Designing an antibody against a RelE/StbE family toxin

The target is a type II toxin-antitoxin system mRNA interferase toxin of the RelE/StbE family, from the Microgenomates group.

Target sequence: MKIDYHREFQKNYLKRIKRNRNLNQIFHEKVILFVEDLHNPLLKDHALVGKQRGLRSFSITGDVRVVYRPIKKNLVLFLDIGSHNQVY

Starting antibody Fv, with the heavy chain (HC) and light chain (LC) each numbered sequentially: VH: EVQLVESGAEVKKPGASVKVSCKASGYTFTDSFIHWVRQAPGQRLEWMGWIKASSGYTKYSQKFQDRVTITRDTSASTAYMELSSLRSEDTAIYYCARQRSSSSYSSSDDDSFYFAYWGQGTLVTVSS VL: QSALTQPASVSGSPGQSITISCTGTSSDDDEDAAISWFQQHPGKAPKLMLYDDDERPSGVSSRFSGSKSGNTASLTISGLQAEDEADYYCSSLDILFTMVFGGGTKLTVL

Folding the sequences together gives this model.
Amino acid sequence: MKIDYHREFQKNYLKRIKRNRNLNQIFHEKVILFVEDLHNPLLKDHALVGKQRGLRSFSITGDVRVVYRPIKKNLVLFLDIGSHNQVY
Amino acid sequence: EVQLVESGAEVKKPGASVKVSCKASGYTFTDSFIHWVRQAPGQRLEWMGWIKASSGYTKYSQKFQDRVTITRDTSASTAYMELSSLRSEDTAIYYCARQRSSSSYSSSDDDSFYFAYWGQGTLVTVSS
Amino acid sequence: QSALTQPASVSGSPGQSITISCTGTSSDDDEDAAISWFQQHPGKAPKLMLYDDDERPSGVSSRFSGSKSGNTASLTISGLQAEDEADYYCSSLDILFTMVFGGGTKLTVL
Repeated sequence: MKIDYHREFQKNYLKRIKRNRNLNQIFHEKVILFVEDLHNPLLKDHALVGKQRGLRSFSITGDVRVVYRPIKKNLVLFLDIGSHNQVY
Repeated sequence: EVQLVESGAEVKKPGASVKVSCKASGYTFTDSFIHWVRQAPGQRLEWMGWIKASSGYTKYSQKFQDRVTITRDTSASTAYMELSSLRSEDTAIYYCARQRSSSSYSSSDDDSFYFAYWGQGTLVTVSS
Repeated sequence: QSALTQPASVSGSPGQSITISCTGTSSDDDEDAAISWFQQHPGKAPKLMLYDDDERPSGVSSRFSGSKSGNTASLTISGLQAEDEADYYCSSLDILFTMVFGGGTKLTVL
């Protein structure tokens, strides 16, 4: 699995995630889990609806999620990261 | 006290394989990633890969991915690195290093995420 | 994003301050990568001196300090002592915990 990063994802990762050491560690480990086993129930991966149709999200913590676009079988684009209110 | 103890020095011929062990103690082994890093004489440190001790999932350096295999035995709290098709340029000291996983996180133990604990190194000499 | 550039060597006299630089390649992700610093004496495993750009593990002297500006990190050693003579490596991790090391800097105390 290859991961590309949208500029908006990079900006919001730095602003919202990287400054918190514990949250950043969880983020890295969840991305590793996403690459290892996308279907792992801890990820709570699901399709989005409405104006985010065609996108998906998976969980970092109980409130924090990654929003991504599947590009092809082994390529995804990370679009945004943040709390429920920030990414939906 | 966290310790990583590696297996003893090895002398190998070109074309052989070597398997280095790294026995962990002083913490819950499955709450870690174990990284393997080598250093040829007079050369820089070079990352080879890691294993997530809980799942056995691995990631390899692109340079080594065709020749390296990293495994673990959770009942023995031990990680292993096997390098095949050895060449003389594989002569190096091979280190294991611990990175704590978030499942073992404590606010008083932040420095364990950043490779505070290394094995003593295993010299592998490849000569004809 | 797989290269960190360090000077090959630096030198200083006892009591002086010296600075070792670590420059990443220009990439938006690398600009904000957290840098660790390792000290290595001959025949010994690397010792973590700094992590997260400027944090010291317990037991590391306050003579060692770190900073980062843009894609360049710096290790500063004040009050230079003979035992500081060693090789120094910077490193970073990517999103999947791939480690990258700098080429190393040999510090000589004259």

All structures and effects on binding here come from computer prediction, not from measurement.

With the starting design as the running best, HC S102->D keeps predicted affinity near baseline. This CDR-H3 serine hydrogen bonds to target E29 through both backbone and side chain. Aspartate keeps the backbone bond and rests against target Q25, so the serine hydroxyl seems dispensable.

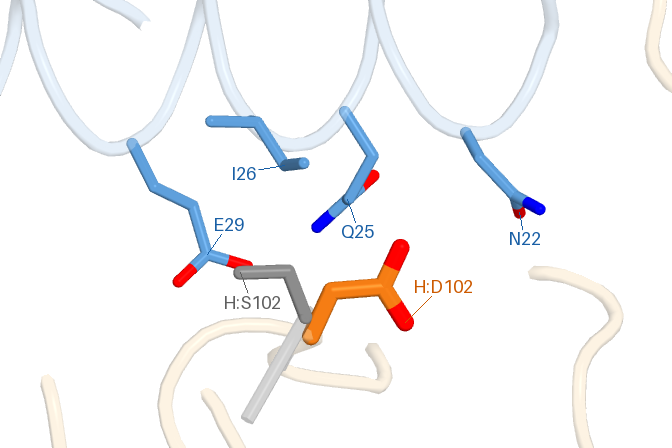
HC S102->D beside target N22, Q25, I26 and E29, with the old side chain gray, the new one orange and the target blue. These views use one predicted model apiece and draw its polar contacts as dashes; a bond that most other predictions lack is treated as absent in the text.

Carrying LC L96->D, the binder is predicted to bind far worse than the running best. The CDR-L3 leucine lies against V31 and I32 on a target helix, and the mutant cannot be placed on the target with confidence. Burying a charge against these greasy side chains is probably too costly.

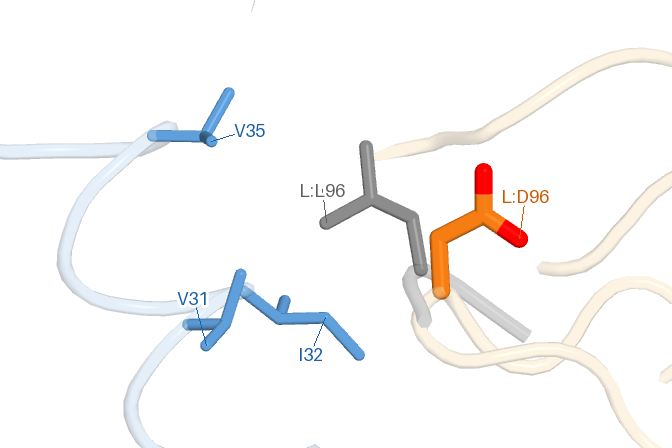
LC L96->D with target V31, I32 and V35.

According to the prediction, LC F97->N makes the binder worse at holding the target. The phenylalanine spreads over target H28, E29 and I32. Asparagine hydrogen bonds to H28 and still touches I32, but that apparently cannot replace the ring's broad surface. The backbone bond from HC S102 to target E29 also disappears.

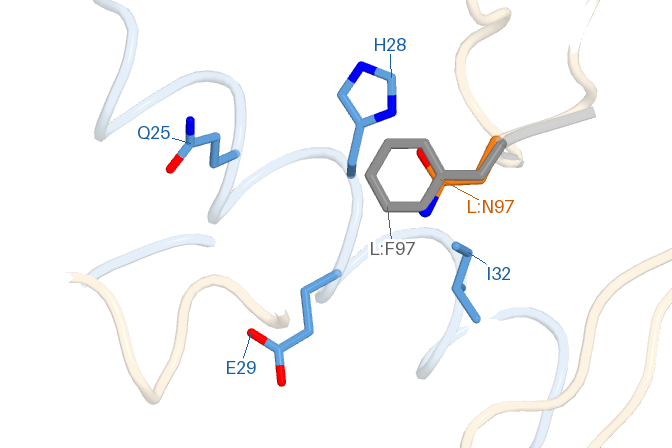
LC F97->N with target Q25, H28, E29 and I32.

LC A33->S leaves predicted affinity about where it was. Alanine and serine both merely graze target K18 from CDR-L1, so the added hydroxyl has little to do.

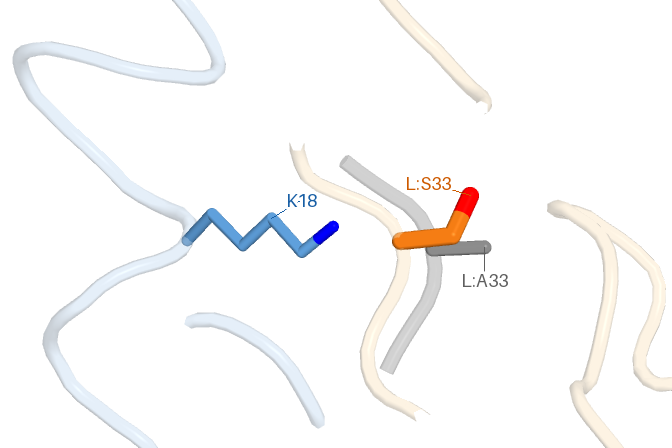
LC A33->S with target K18.

With HC R100->M + HC Y105->D + LC A33->S + LC I95->Y, the binder is expected to bind like the running best. HC M100 keeps the backbone bond to target Q25, while HC D105 gives up the tyrosine's contact with target N22. LC S33 makes a backbone bond to target K18, and LC Y95 reaches target F9 and Y13 but leaves V31. Gains and losses may cancel.

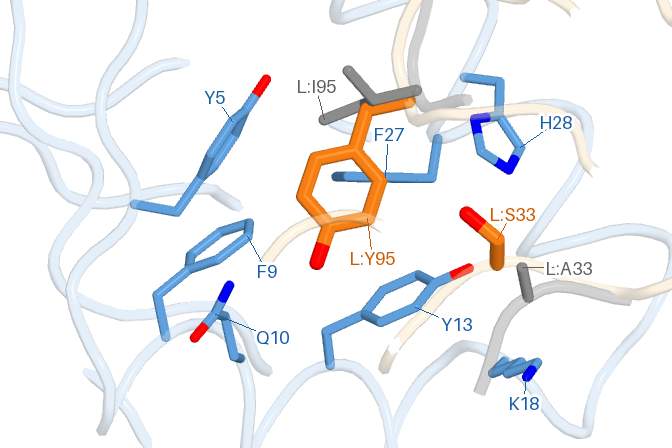
LC I95->Y and LC A33->S with target Y5, F9, Q10, Y13, K18, F27 and H28.

In the model, HC Y57->F makes the binder better at holding the target. The CDR-H2 tyrosine sits against target I32 and E36, and phenylalanine keeps both while adding V35. Dropping the hydroxyl probably lets the ring settle onto this hydrophobic stretch of helix. This mutant becomes the running best.

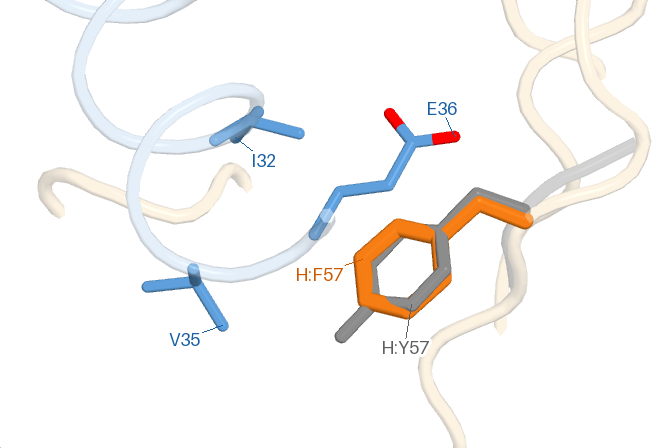
HC Y57->F with target I32, V35 and E36.

Against that new baseline, LC F97->V lowers predicted affinity. Valine touches target H28 but no longer reaches I32. Since a smaller polar residue and a smaller hydrophobic one both fall short here, the ring's size and shape seem to matter.

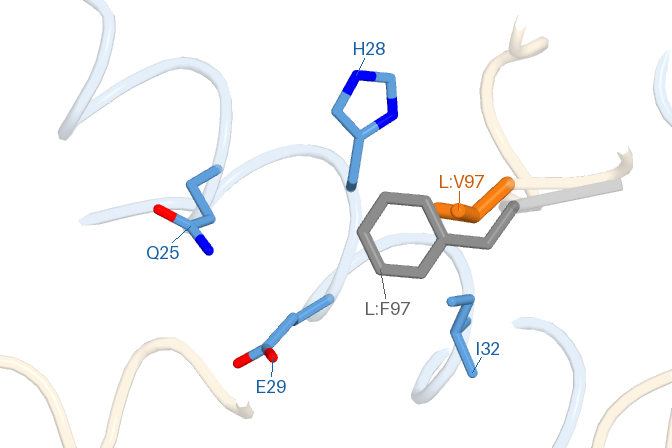
LC F97->V with target Q25, H28, E29 and I32.

Carrying HC D110->S + HC Y114->H + LC D94->R + LC L96->V, the binder is predicted to bind worse. Neither HC position has a steady partner before or after, and LC 94 only brushes target H28. LC V96 keeps target I32 but loses V31 and V35, and the backbone bond to H28 shifts to it from LC I95. The shorter side chain is a plausible cause, though it is not tested alone.

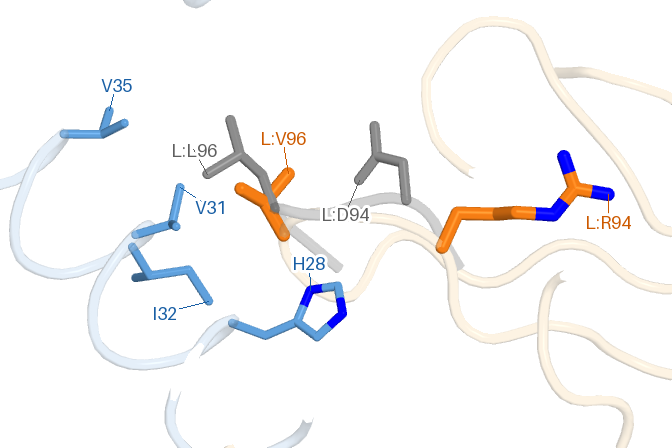
LC L96->V and LC D94->R with target H28, V31, I32 and V35.

According to the prediction, HC S102->A + HC S103->L + LC D29->V + LC T98->R improves the binder's hold. HC A102 keeps the backbone bond to target E29 and meets Q25. HC 103 goes from skimming E29 to lying across target I26, E29 and K30. LC 29, which hardly reached target Q10, now nestles against Y5, F9 and Y13, and neighboring LC D30 gains a salt bridge to target K18. LC 98 has no steady contact either way.

Replacing underused polar residues with hydrophobic ones likely helps, although no single substitution can take the credit. All four carry forward in the new running best.

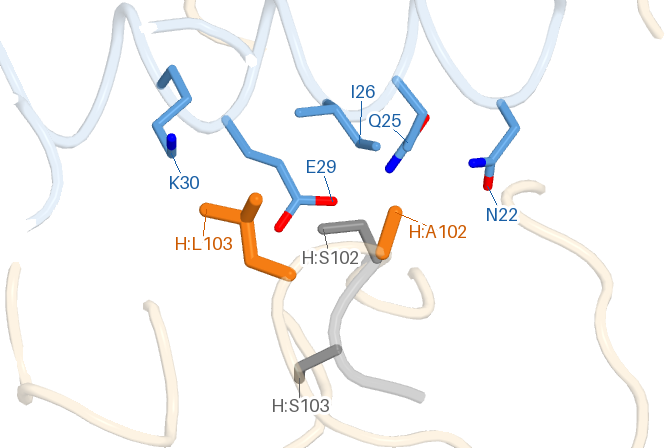
HC S102->A and HC S103->L with target N22, Q25, I26, E29 and K30.

Relative to this design, HC S55->G + HC L103->M + LC D28->Q + LC D32->G lowers predicted affinity. HC 55 loses its hydrogen bond to target E36, and the flexible methionine finds no stable seat where leucine lay. LC 28 loses its hydrogen bond to target Y5, and LC 32 its salt bridge and backbone bond to K18. HC F57 also slips off target I32 and V35, so the damage may well be shared.

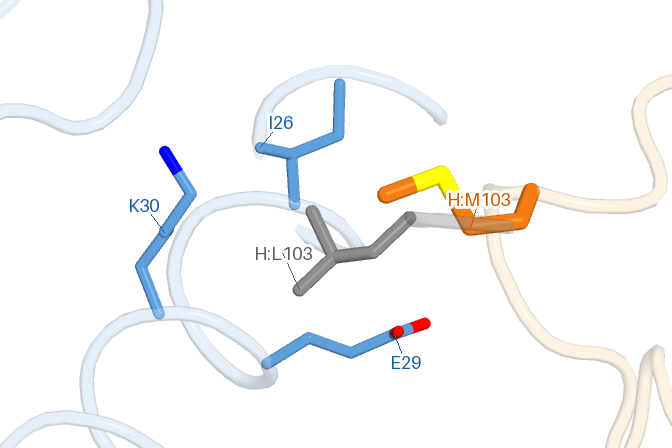
HC L103->M with target I26, E29 and K30.

With HC F113->K, the binder is expected to bind much like the running best. The CDR-H3 phenylalanine leans on target Q25, whereas lysine only grazes N22 and Q25. A ring against this polar surface seems to contribute little.

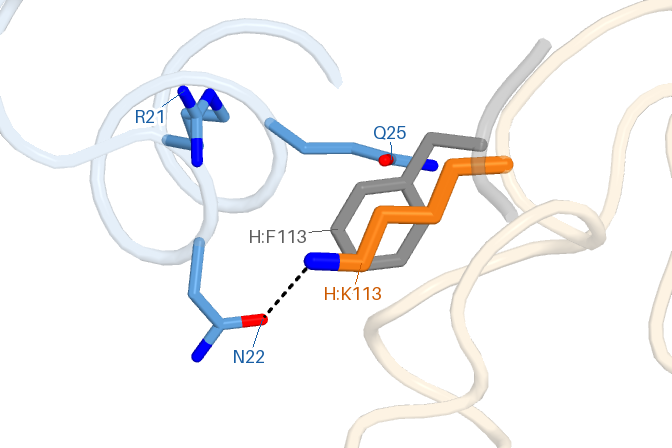
HC F113->K with target R21, N22 and Q25.

In the model, LC M99->A makes the binder no better or worse at holding the target. Neither side chain makes steady contact, and the loss of LC V29's contact with target Y13 has no evident cost.

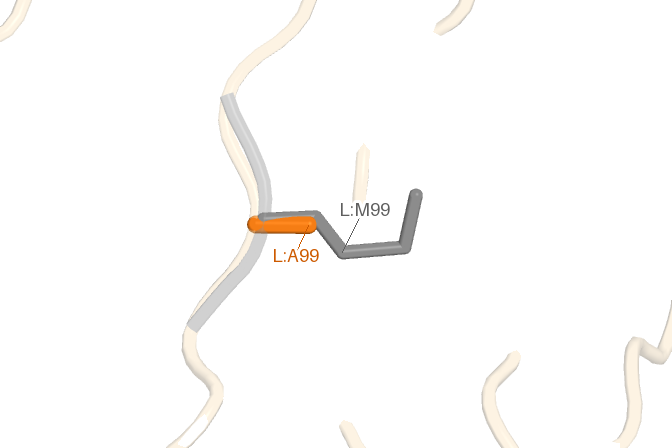
LC M99->A, with no target residue close enough to draw.

HC Q99->P + HC F113->L + LC D52->N + LC I95->Y sharply lowers predicted affinity, leaving no reliable bound arrangement to inspect. HC Q99 scarcely meets target Q25, but proline could distort CDR-H3, and asparagine removes the charge that pairs LC D52 with target R21. LC Y95 was tolerated in an earlier combination, as was another residue at HC 113, so the proline and the lost charge are the likelier suspects.

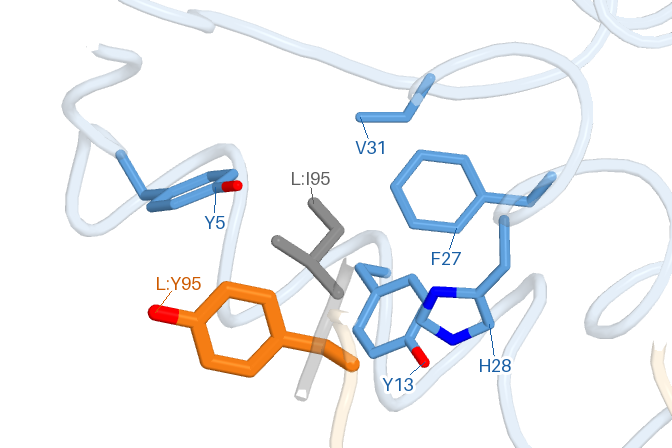
LC I95->Y with target Y5, Y13, F27, H28 and V31.

Carrying HC K52->F + HC A102->Y + LC D28->V + LC L96->F, the binder is predicted to bind far worse. HC 52 loses its salt bridge to target E36, and LC 28 trades its hydrogen bond with target Y5 for a touch on Q10. HC Y102 gains a hydrogen bond to target N22, but LC F96 shifts from target I32 toward V35, and HC F57 loses both. The added bulk may pry the binder away from that patch.

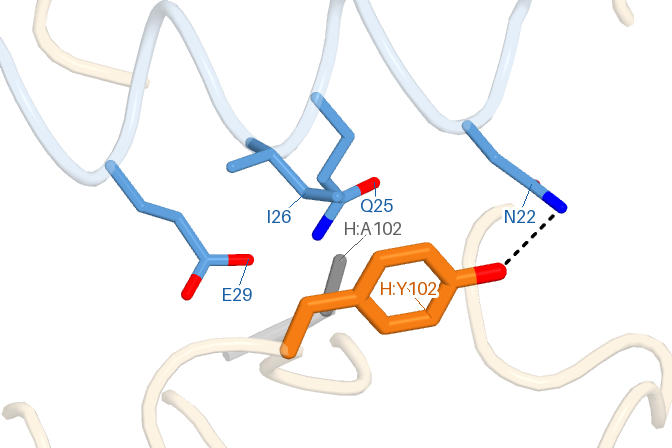
HC A102->Y with target N22, Q25, I26 and E29.

According to the prediction, HC S112->D leaves the binder's hold about the same. Neither residue engages the target consistently, which may be why the extra charge is tolerated.

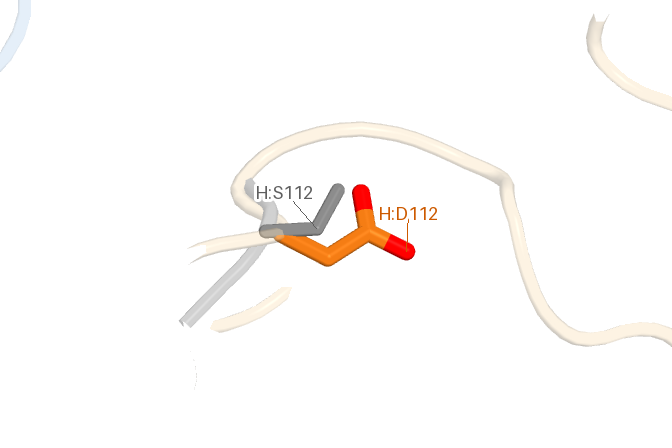
HC S112->D, with no target residue near enough to show.

HC Y114->R also keeps predicted affinity near baseline. The tyrosine lies against target R21 and hydrogen bonds to it, while arginine bonds to target Q25 instead. One polar contact appears to stand in for the other.

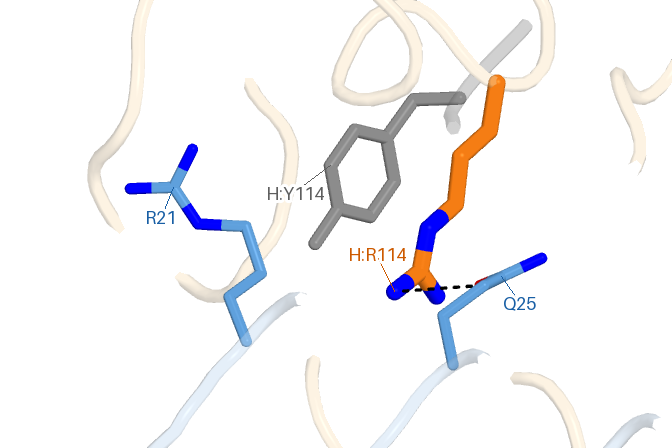
HC Y114->R with target R21 and Q25.

With HC F57->W + HC F113->L + LC D30->G + LC I95->V, the binder is expected to bind worse than the running best. The larger HC W57 exchanges target V35 for L33, and nearby HC K52 and S55 lose their bonds to target E36. HC L113 keeps target Q25 and adds R21. LC G30 forfeits the salt bridge to target K18, and the shorter LC V95 no longer reaches Y5. Any of these losses could contribute.

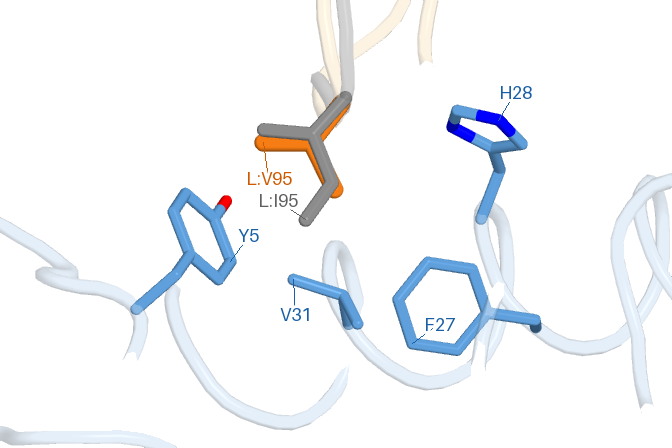
LC I95->V with target Y5, F27, H28 and V31.

The best design overall carries HC Y57->F + HC S102->A + HC S103->L + LC D29->V + LC T98->R. It has a confidently modelled interface and is predicted to bind far better than the start.

Final sequence: VH: EVQLVESGAEVKKPGASVKVSCKASGYTFTDSFIHWVRQAPGQRLEWMGWIKASSGFTKYSQKFQDRVTITRDTSASTAYMELSSLRSEDTAIYYCARQRSALSYSSSDDDSFYFAYWGQGTLVTVSS VL: QSALTQPASVSGSPGQSITISCTGTSSDVDEDAAISWFQQHPGKAPKLMLYDDDERPSGVSSRFSGSKSGNTASLTISGLQAEDEADYYCSSLDILFRMVFGGGTKLTVL

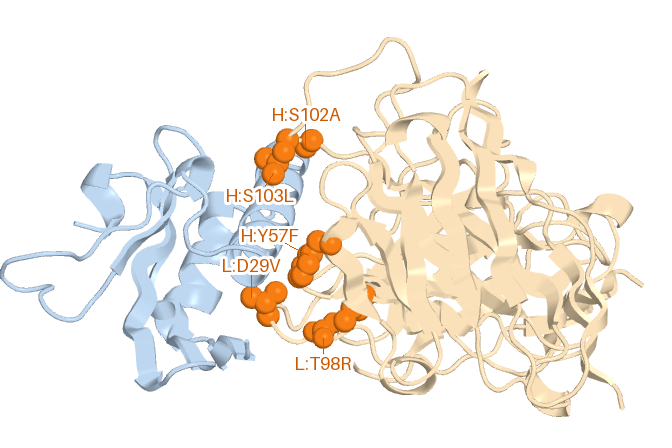
The final complex, with the target pale blue, the binder pale orange and the side chains that differ from the start as orange spheres.

The predictions favor hydrophobic cover for the target helix around H28, V31, I32 and V35. That means leucine at LC 96 and phenylalanine at LC 97 and HC 57, alongside the untested HC F33 and W50. LC I95 extends the cover to target Y5 and F27. On evidence from combined substitutions, the predictions also favor leucine at HC 103 against target I26, valine at LC 29 against the target's Y5, F9 and Y13, and complementary charges around the edge: LC D30 and D32 for target K18, LC D52 for R21, and HC K52 for E36.

There is room to vary HC 112, 113 and 114 and LC 33 and 99, while HC 102 accepts several small residues that keep its backbone bond to target E29. The predictions argue against a charge at LC 96 or a smaller side chain at LC 97 and, less directly, against stripping the edge charges, putting proline at HC 99 or crowding target I32 with larger rings.